# Designing an antibody Fv against a Thorsellia protein

The target was the peptidase propeptide and YPEB domain-containing protein from Thorsellia.

Target sequence: MKTQFFPMLLVASLSILLPNTEVFAKKSEQEMVRDAVRRGEILPLKQILELVNAEFDGDIIEIELDEDDDEWVYEIKVLTPQNRILEIEIDARKGRILDVDHK

Starting Fv, with heavy chain (HC) and light chain (LC) each numbered sequentially: VH: QVQLQESGPGLVKPSETLSLTCSISGVSVSSLTWSWIRQSPGKGLEWIGYIDKSGYTIYNPSLKSRLTISVDTSKNQFSLKITSVTAADTAVYYCASEDEERDYAFDYWGQGTPVTVSS VL: EIVLTQSPATLSVSPGGRASLSCRASQSVLDFLSWYQQKPGQAPRLVIYGASNRATDISPRFSGSRSGTDFNLTISRMQSGDFAVYFCQQNLGLTYTFGQGTKLEIK

Co-folded model of the target and the binder:
């Protein structure tokens, strides 16, 4: 069975409320991500979620993986118990927090 | 050229708070990520935590409840506080900076300052 | 917590000889493994980063390698300044750990 990475569902974004625009992500981009994970060039999503859950209190409501200048970055939104949103950027290669923005 | 220098009391009584300061020269304290690392015969080298350019802190989970790392931009310094110290906190304390071009390895280190926790 | 196990605890090598130091990670750290040299009374000094890249001004006699979770530091043609304690350190993810060190001493 082939792994299906086509849809990146954004739980808290406007695109989640629209007809599945996130499911139209290019297949070559999804293949590149799978290949990068298999080669050990980026961390699997499960490991990134473990890092976020260990450091931050709250519920992960949005996950996005973007490529910028040949570097993969996870953008993660966490809804805190105080009903605020943290926007977290994590380097996908090493799992380092690059930015934490309080909304 | 970046230089780091630790300072603080060399002797701290059990149950009290250990407070150390790292003075930075050659760059702004706001321009890099800074770590505290300690070394003891019992535990070797132990990473304590860091503070990043935005002021966000990550702490070693084993120490997290007792730690505070903070920045004083007016003095170009960052500091460490460890509350409720015991003999296990006796160590040489280093401040260090990460080097992004070296995969965030610790490329700059202070000289270290010994701290003894003793009655 | 990622545990780094260094072996041997002490390694005796004759001047001019070759040393091989081992560091094993308890789980994958990819290439996020560094090596530091520490001489008595001094802070650690970065020698290798990213498993195999030499830090600035480090002699090509120093070489790092990775095989899965096993990492090695090799020093050829040992000189007097190479006898020190060596630590490996992983910096994968949010929290970092060090190995317990290998003391490299004159045989």
């Amino acid at each position: 069975m082939k792994t299906q990475f086509f849809p990146m569902l954004l739980v808290a974004s406007l695109s989640i409320l629209l007809p599945n625009t996130e499911v139209f992500a290019k297949k070559s981009e999804q293949e590149m991500v799978r290949d990068a994970v298999r080669r050990g060039e980026i961390l699997p999503l499960k490991q990134i979620l473990e890092l976020v859950n260990a450091e931050f209190d709250g519920d992960i409501i949005e996950i996005e993986l973007d490529e910028d200048d040949d570097e993969w970055v996870y953008e993660i939104k966490v809804l805190t118990p105080q009903n605020r949103i943290l926007e977290i950027e994590i380097d996908a290669r090493k799992g380092r927090i690059l930015d934490v923005d309080h909304k | 050229q970046v230089q780091l220098q630790e300072s603080g009391p060399g002797l701290v009584k059990p149950s009290e708070t250990l407070s150390l300061t790292c003075s930075i020269s050659g760059v702004s304290v706001s321009s890099l990520t800074w770590s505290w690392i300690r070394q003891s015969p019992g535990k070797g080298l132990e990473w304590i935590g860091y503070i990043d350019k935005s002021g966000y802190t990550i702490y070693n989970p084993s120490l997290k409840s007792r730690l505070t790392i903070s920045v004083d931009t007016s003095k170009n310094q960052f500091s460490l506080k460890i509350t409720s110290v015991t003999a296990a906190d006796t160590a040489v304390y280093y401040c260090a900076s990460e080097d992004e071009e070296r995969d965030y390895a610790f490329d700059y280190w202070g000289q270290g300052t010994p701290v003894t926790v003793s009655s | 917590e990622i545990v780094l196990t260094q072996s041997p605890a002490t390694l005796s090598v004759s001047p001019g000889g070759r040393a091989s130091l081992s560091c094993r990670a308890s789980q994958s750290v990819l290439d996020f493994l560094s090596w530091y040299q520490q001489k008595p009374g001094q802070a650690p000094r970065l020698v290798i980063y990213g498993a195999s890249n030499r830090a600035t001004d480090i002699s090509p006699r120093f070489s790092g390698s990775r095989s899965g979770t096993d990492f090695n530091l090799t020093i050829s043609r040992m000189q007097s300044g190479d006898f020190a304690v060596y630590f490996c350190q992983q910096n994968l993810g949010l929290t970092y750990t060090f190995g317990q060190g290998t003391k490299l001493e004159i045989k």

Every structure here was predicted, and every verdict on binding was computed from those structures rather than measured.

1. We began with LC N91L and G93F in CDR-L3, where both original residues made backbone hydrogen bonds with target K94. The way I saw it, the pair was a large loss for predicted binding. No reliable pose emerged, so I had no new contacts to read. My guess was that a phenyl ring could not fit where glycine had lain against the target backbone, though either mutation could have been responsible.

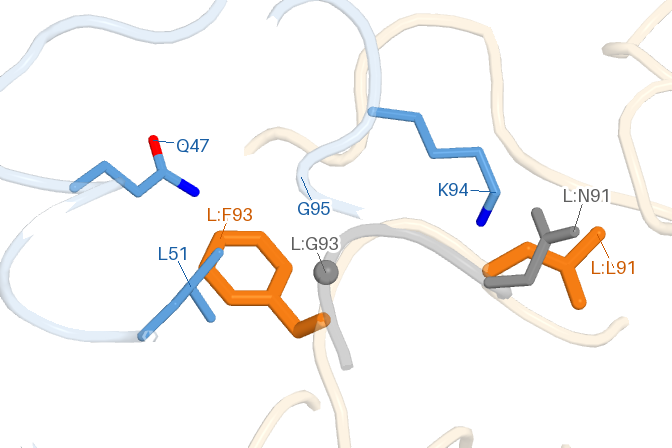
LC N91L and G93F laid onto the starting pose, with old side chains gray, new ones orange, and target Q47, L51, K94 and G95 blue. Only one of the repeated predictions is pictured each time, with dashes for its possible hydrogen bonds; some don't hold up in repeat predictions, and the text doesn't count them.

2. HC S54K changed a CDR-H2 serine that had no consistent contact with the target. With it included, the binder was predicted to outbind the starting design, and it became the current lead. The lysine packed against target D99 and formed a salt bridge with it, while HC Y50 settled against target R96. A longer, positive side chain apparently reached an acid that serine could not.

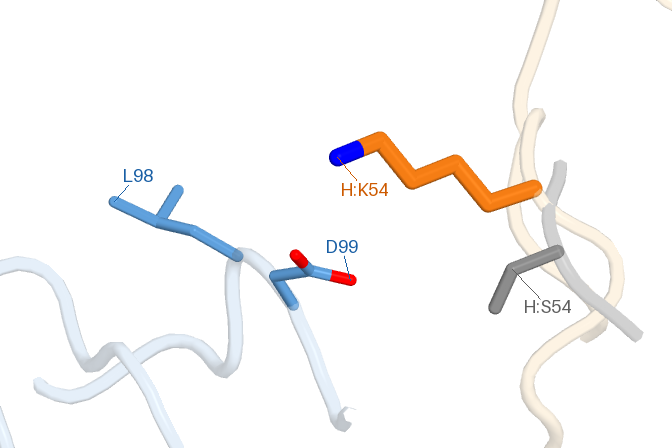
HC S54K beside target L98 and D99.

3. HC Y104D replaced a CDR-H3 tyrosine that rested against target K94 and R96. In this binder, the mutation did not appreciably alter predicted binding, and it was set aside. The aspartate formed salt bridges with both residues, and a backbone hydrogen bond to target K94 passed from LC N91 to HC D103. Charge pairing seemed roughly to repay the lost aromatic packing.

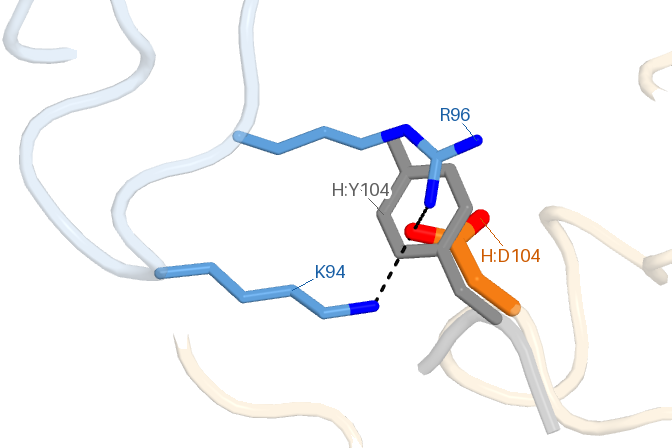
HC Y104D beside target K94 and R96.

4. Next came HC Y56N, at a CDR-H2 tyrosine that hydrogen-bonded to target E55 and lay against target F56, I97 and V100. If this mutation was made, binding was expected to be far poorer than the current lead's. The complex could not be modelled with confidence. Asparagine could still offer a hydrogen bond, but it was probably too short and polar to cover that hydrophobic patch.

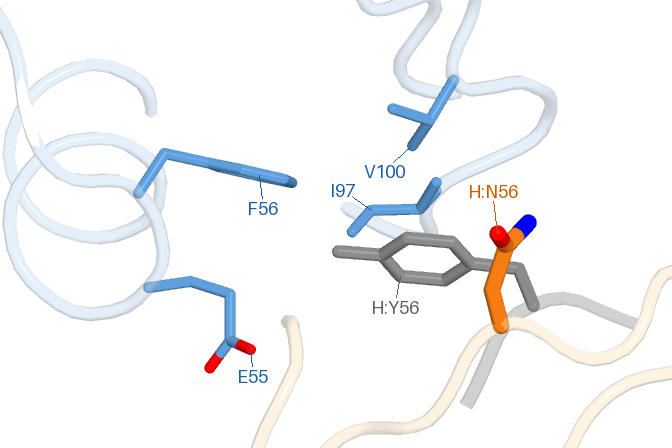
HC Y56N with target E55, F56, I97 and V100.

5. LC N91E put an acid in place of the asparagine that made a backbone hydrogen bond to target K94. What happened to predicted binding was that it went down. Yet the glutamate kept that bond and packed against the lysine, and HC D103 gained a backbone hydrogen bond to it too. The contacts did not explain the loss.

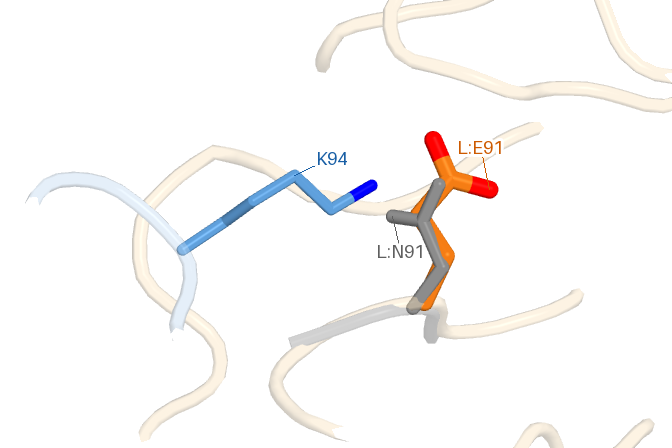
LC N91E beside target K94.

6. HC Y50E and Y56M replaced two CDR-H2 tyrosines, the first lying against target R96 and the second contacting target E55, F56, I97 and V100. Together they made predicted binding much weaker. There was no trustworthy pose to inspect. As in design 4, I suspected the missing ring at HC 56, although the glutamate's share could not be separated.

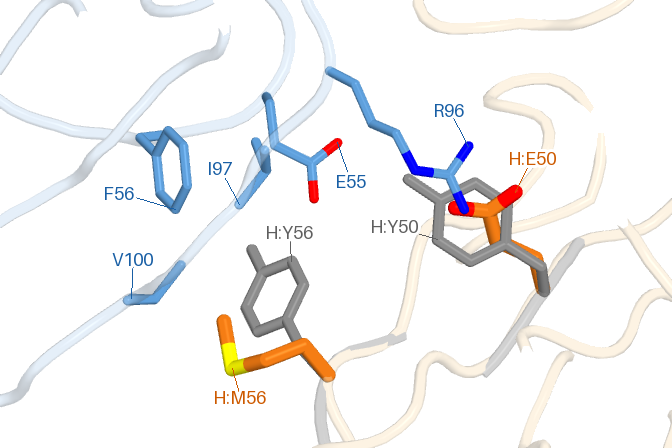
HC Y50E and Y56M laid onto the current lead's pose, with target E55, F56, R96, I97 and V100.

7. LC G93Y and L94Y changed neighbours in CDR-L3. The glycine bonded backbone to backbone with target K94, and the leucine nestled among target L51, E55, R96 and I97. As I read the prediction, this was a heavy loss for binding. The binder's placement was left uncertain. Two bulky rings may simply have crowded a loop that had fitted closely against the target.

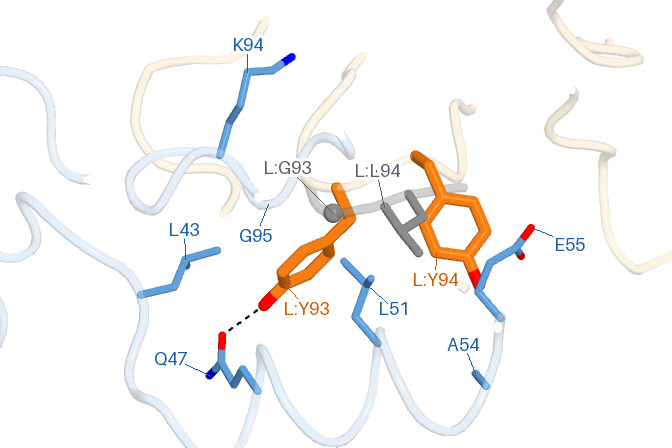
LC G93Y and L94Y with target residues including L51, E55, K94 and G95.

8. This design paired HC Y104N with LC L92S. The tyrosine had leaned on target K94 and R96, and the CDR-L3 leucine on target L43 and K94. As long as both mutations were included, the binder was expected to underperform the current lead. The asparagine hydrogen-bonded to target K94, the serine only grazed the target, and LC N91 lost its backbone bond. New CDR-L1 contacts with target I42 and Q47 apparently could not make up for the packing given away.

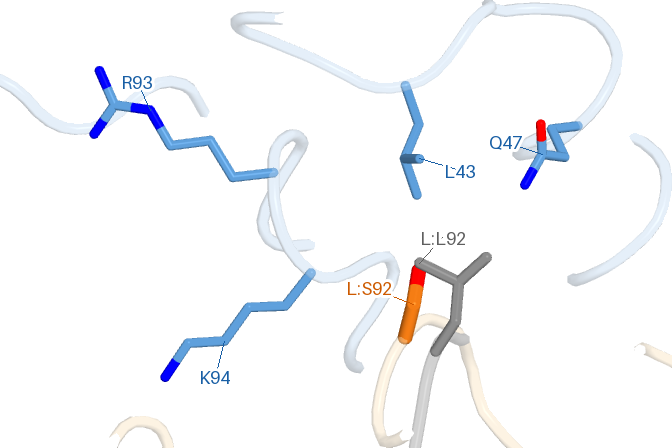
LC L92S with target L43, Q47, R93 and K94.

9. HC D52N came together with HC Y104D. The CDR-H2 aspartate had only brushed target I97, while the tyrosine lay against target K94 and R96. In this binder, the pair boosted predicted binding, and both joined HC S54K in the current lead. HC N52 hydrogen-bonded to the backbone of target I97 and L98, and HC D104 formed salt bridges with target K94 and R96. Among the losses were HC K54's salt bridge and LC L94's packing against target R96. Since HC Y104D alone had been neutral, I inferred that the asparagine made the difference, alone or in concert with it. Unlike a carboxylate, its amide could both donate and accept hydrogen bonds along a strand.

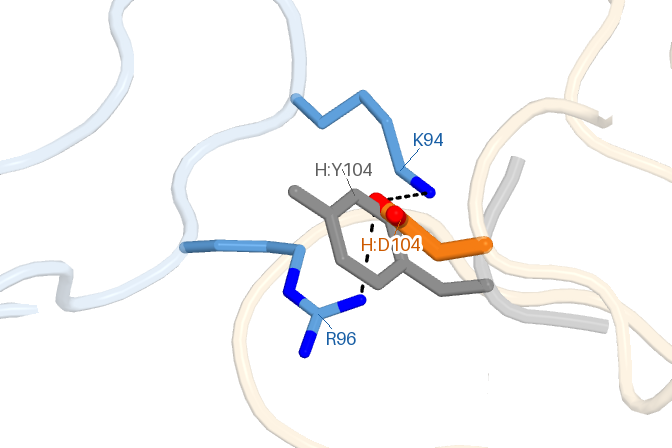
HC Y104D with target K94 and R96.

10. HC Y50L and LC N91K replaced a tyrosine resting on target R96 and an asparagine that now scarcely reached target K94. If both were made, modelled binding was far poorer. The leucine found no stable contact, the lysine only skimmed target K94 and R96, and HC D103 lost its salt bridge to target R93. A positive charge facing that basic patch was a plausible cause, as was the lost packing at HC 50.

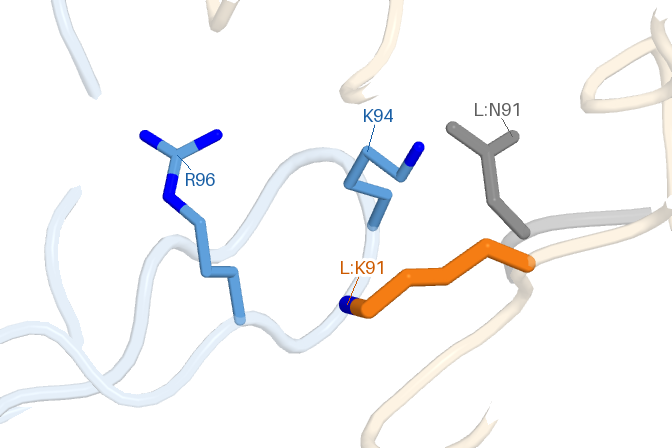
LC N91K beside target K94 and R96.

11. HC Y50H and F106L changed that same tyrosine against target R96, along with a CDR-H3 phenylalanine that had no lasting target contact. What happened to computed binding was that it went up, and both were carried into the current lead. The histidine hardly touched target R96, and the leucine stayed out of steady contact. However, LC N91 and G93 gained backbone hydrogen bonds to that arginine as HC E98 lost its salt bridge to it, and HC D104 added packing against target K94. The pair may have let the arginine settle toward CDR-L3, but I could credit neither mutation alone.

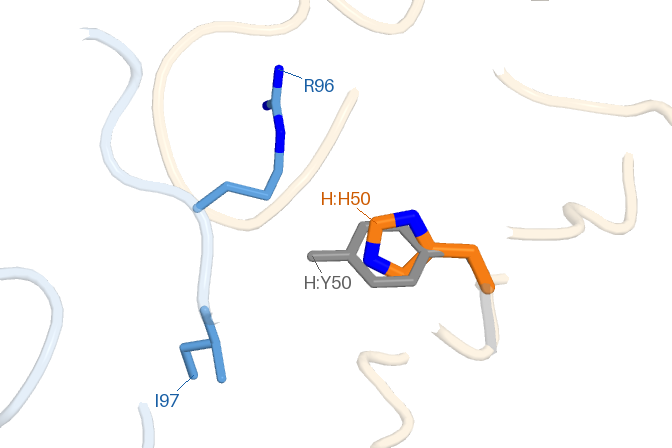
HC Y50H beside target R96 and I97.

12. HC N52V and D104E altered the asparagine bonded to the backbone of target I97 and L98, and the aspartate paired with target K94 and R96. They made predicted binding weaker. The glutamate kept the salt bridges but no longer packed against target K94, the valine made only glancing contact, and LC G93 lost its bond to target R96. Valine's lack of a hydrogen-bonding side chain seemed a likely cause, though the longer acid may have contributed.

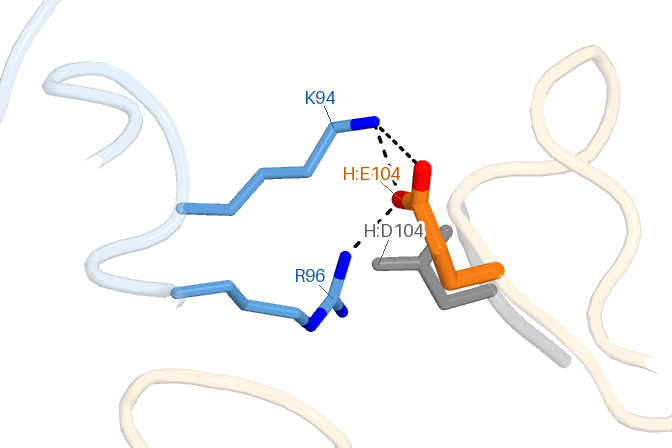
HC D104E beside target K94 and R96.

13. HC T57Y was combined with LC G93S. The CDR-H2 threonine lay just within reach of target E55, and the glycine made backbone hydrogen bonds with target K94 and R96. To my eye, this was a major loss for predicted binding. No dependable pose was found, as with the earlier replacements of this glycine. Perhaps even serine was too much for the loop, but the new tyrosine could also have interfered.

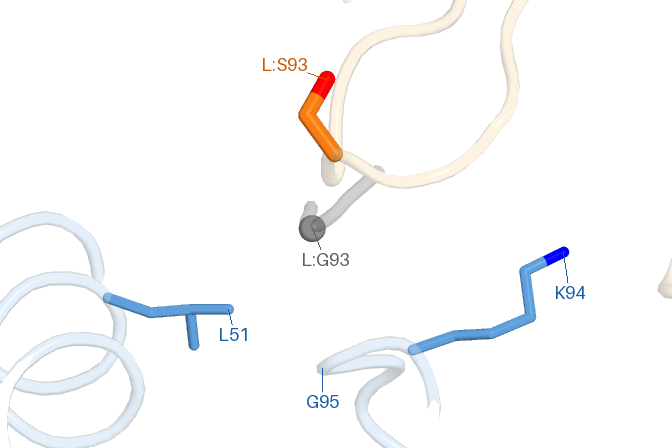
LC G93S with target L51, K94 and G95.

14. HC I58E replaced a CDR-H2 isoleucine that packed against target E55. With that mutation in place, the binder was predicted to fall short of the current lead. The glutamate sat close to the like charge of target E55, HC N52 lost its bond to target I97, and HC Y56 came away from target F56. Repulsion between the acids probably disturbed the loop.

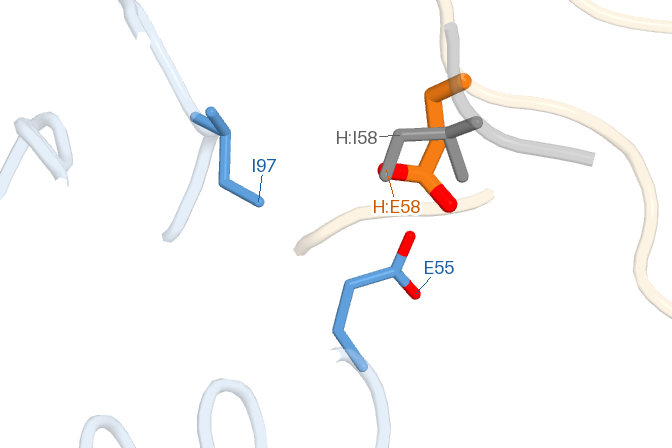
HC I58E beside target E55 and I97.

15. HC I58Y and LC L94I changed the isoleucine against target E55 and the leucine against target L51, E55 and I97. In this binder, they sharply reduced predicted binding. The tyrosine packed and hydrogen-bonded with target E55, but HC Y56 lost its hold on target E55 and F56, and HC N52 its bond to target I97. LC I94 retained only target I97. I suspected that the new ring displaced its neighbour while isoleucine's different branching fitted the target helix poorly, though neither was tested alone.

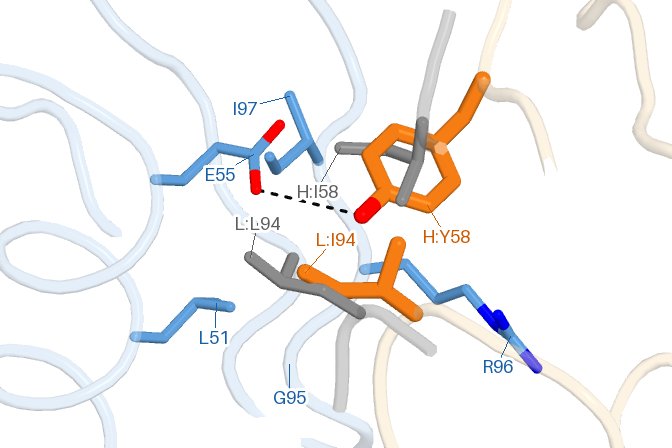
HC I58Y and LC L94I with target L51, E55, G95, R96 and I97.

The best overall was design 11, predicted to bind far better than the start, with a confidently modelled interface. It carried HC Y50H, D52N, S54K, Y104D and F106L, and an unchanged LC.

Final sequence: VH: QVQLQESGPGLVKPSETLSLTCSISGVSVSSLTWSWIRQSPGKGLEWIGHINKKGYTIYNPSLKSRLTISVDTSKNQFSLKITSVTAADTAVYYCASEDEERDDALDYWGQGTPVTVSS VL: EIVLTQSPATLSVSPGGRASLSCRASQSVLDFLSWYQQKPGQAPRLVIYGASNRATDISPRFSGSRSGTDFNLTISRMQSGDFAVYFCQQNLGLTYTFGQGTKLEIK

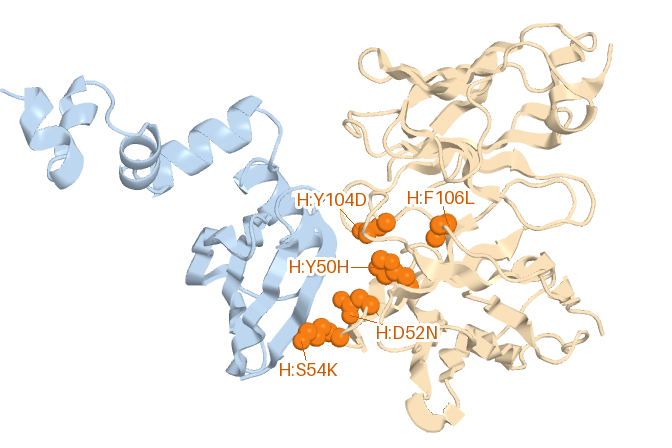
The whole final complex, with the target pale blue, the binder pale orange and the side chains that differ from the start as orange spheres.

So what did this target want? At its basic stretch of R93, K94 and R96, the predictions favored an acid at HC 103 and aspartate or tyrosine at HC 104, with packing from LC F32, L92 and Y96. Histidine at HC 50 was favored together with leucine at HC 106. Opposite charge alone was not enough, since glutamate at LC 91 fared worse than asparagine.

Along the target strand from I97 to V100, the predictions favored an amide at HC 52 for the backbone, a lysine at HC 54 beside target D99, and a tyrosine at HC 56 spanning the hydrophobic patch and target E55. Toward the target helix, they favored keeping isoleucine at HC 58 and leucine at LC 94, with HC K64 pairing with target E55 and LC G93 lying close against the target backbone.

They argued against removing the ring at HC 56 or placing an acid beside target E55. On the less certain evidence of paired mutations, they also discouraged a side chain at LC 93, a lysine at LC 91 and a small polar residue at LC 92.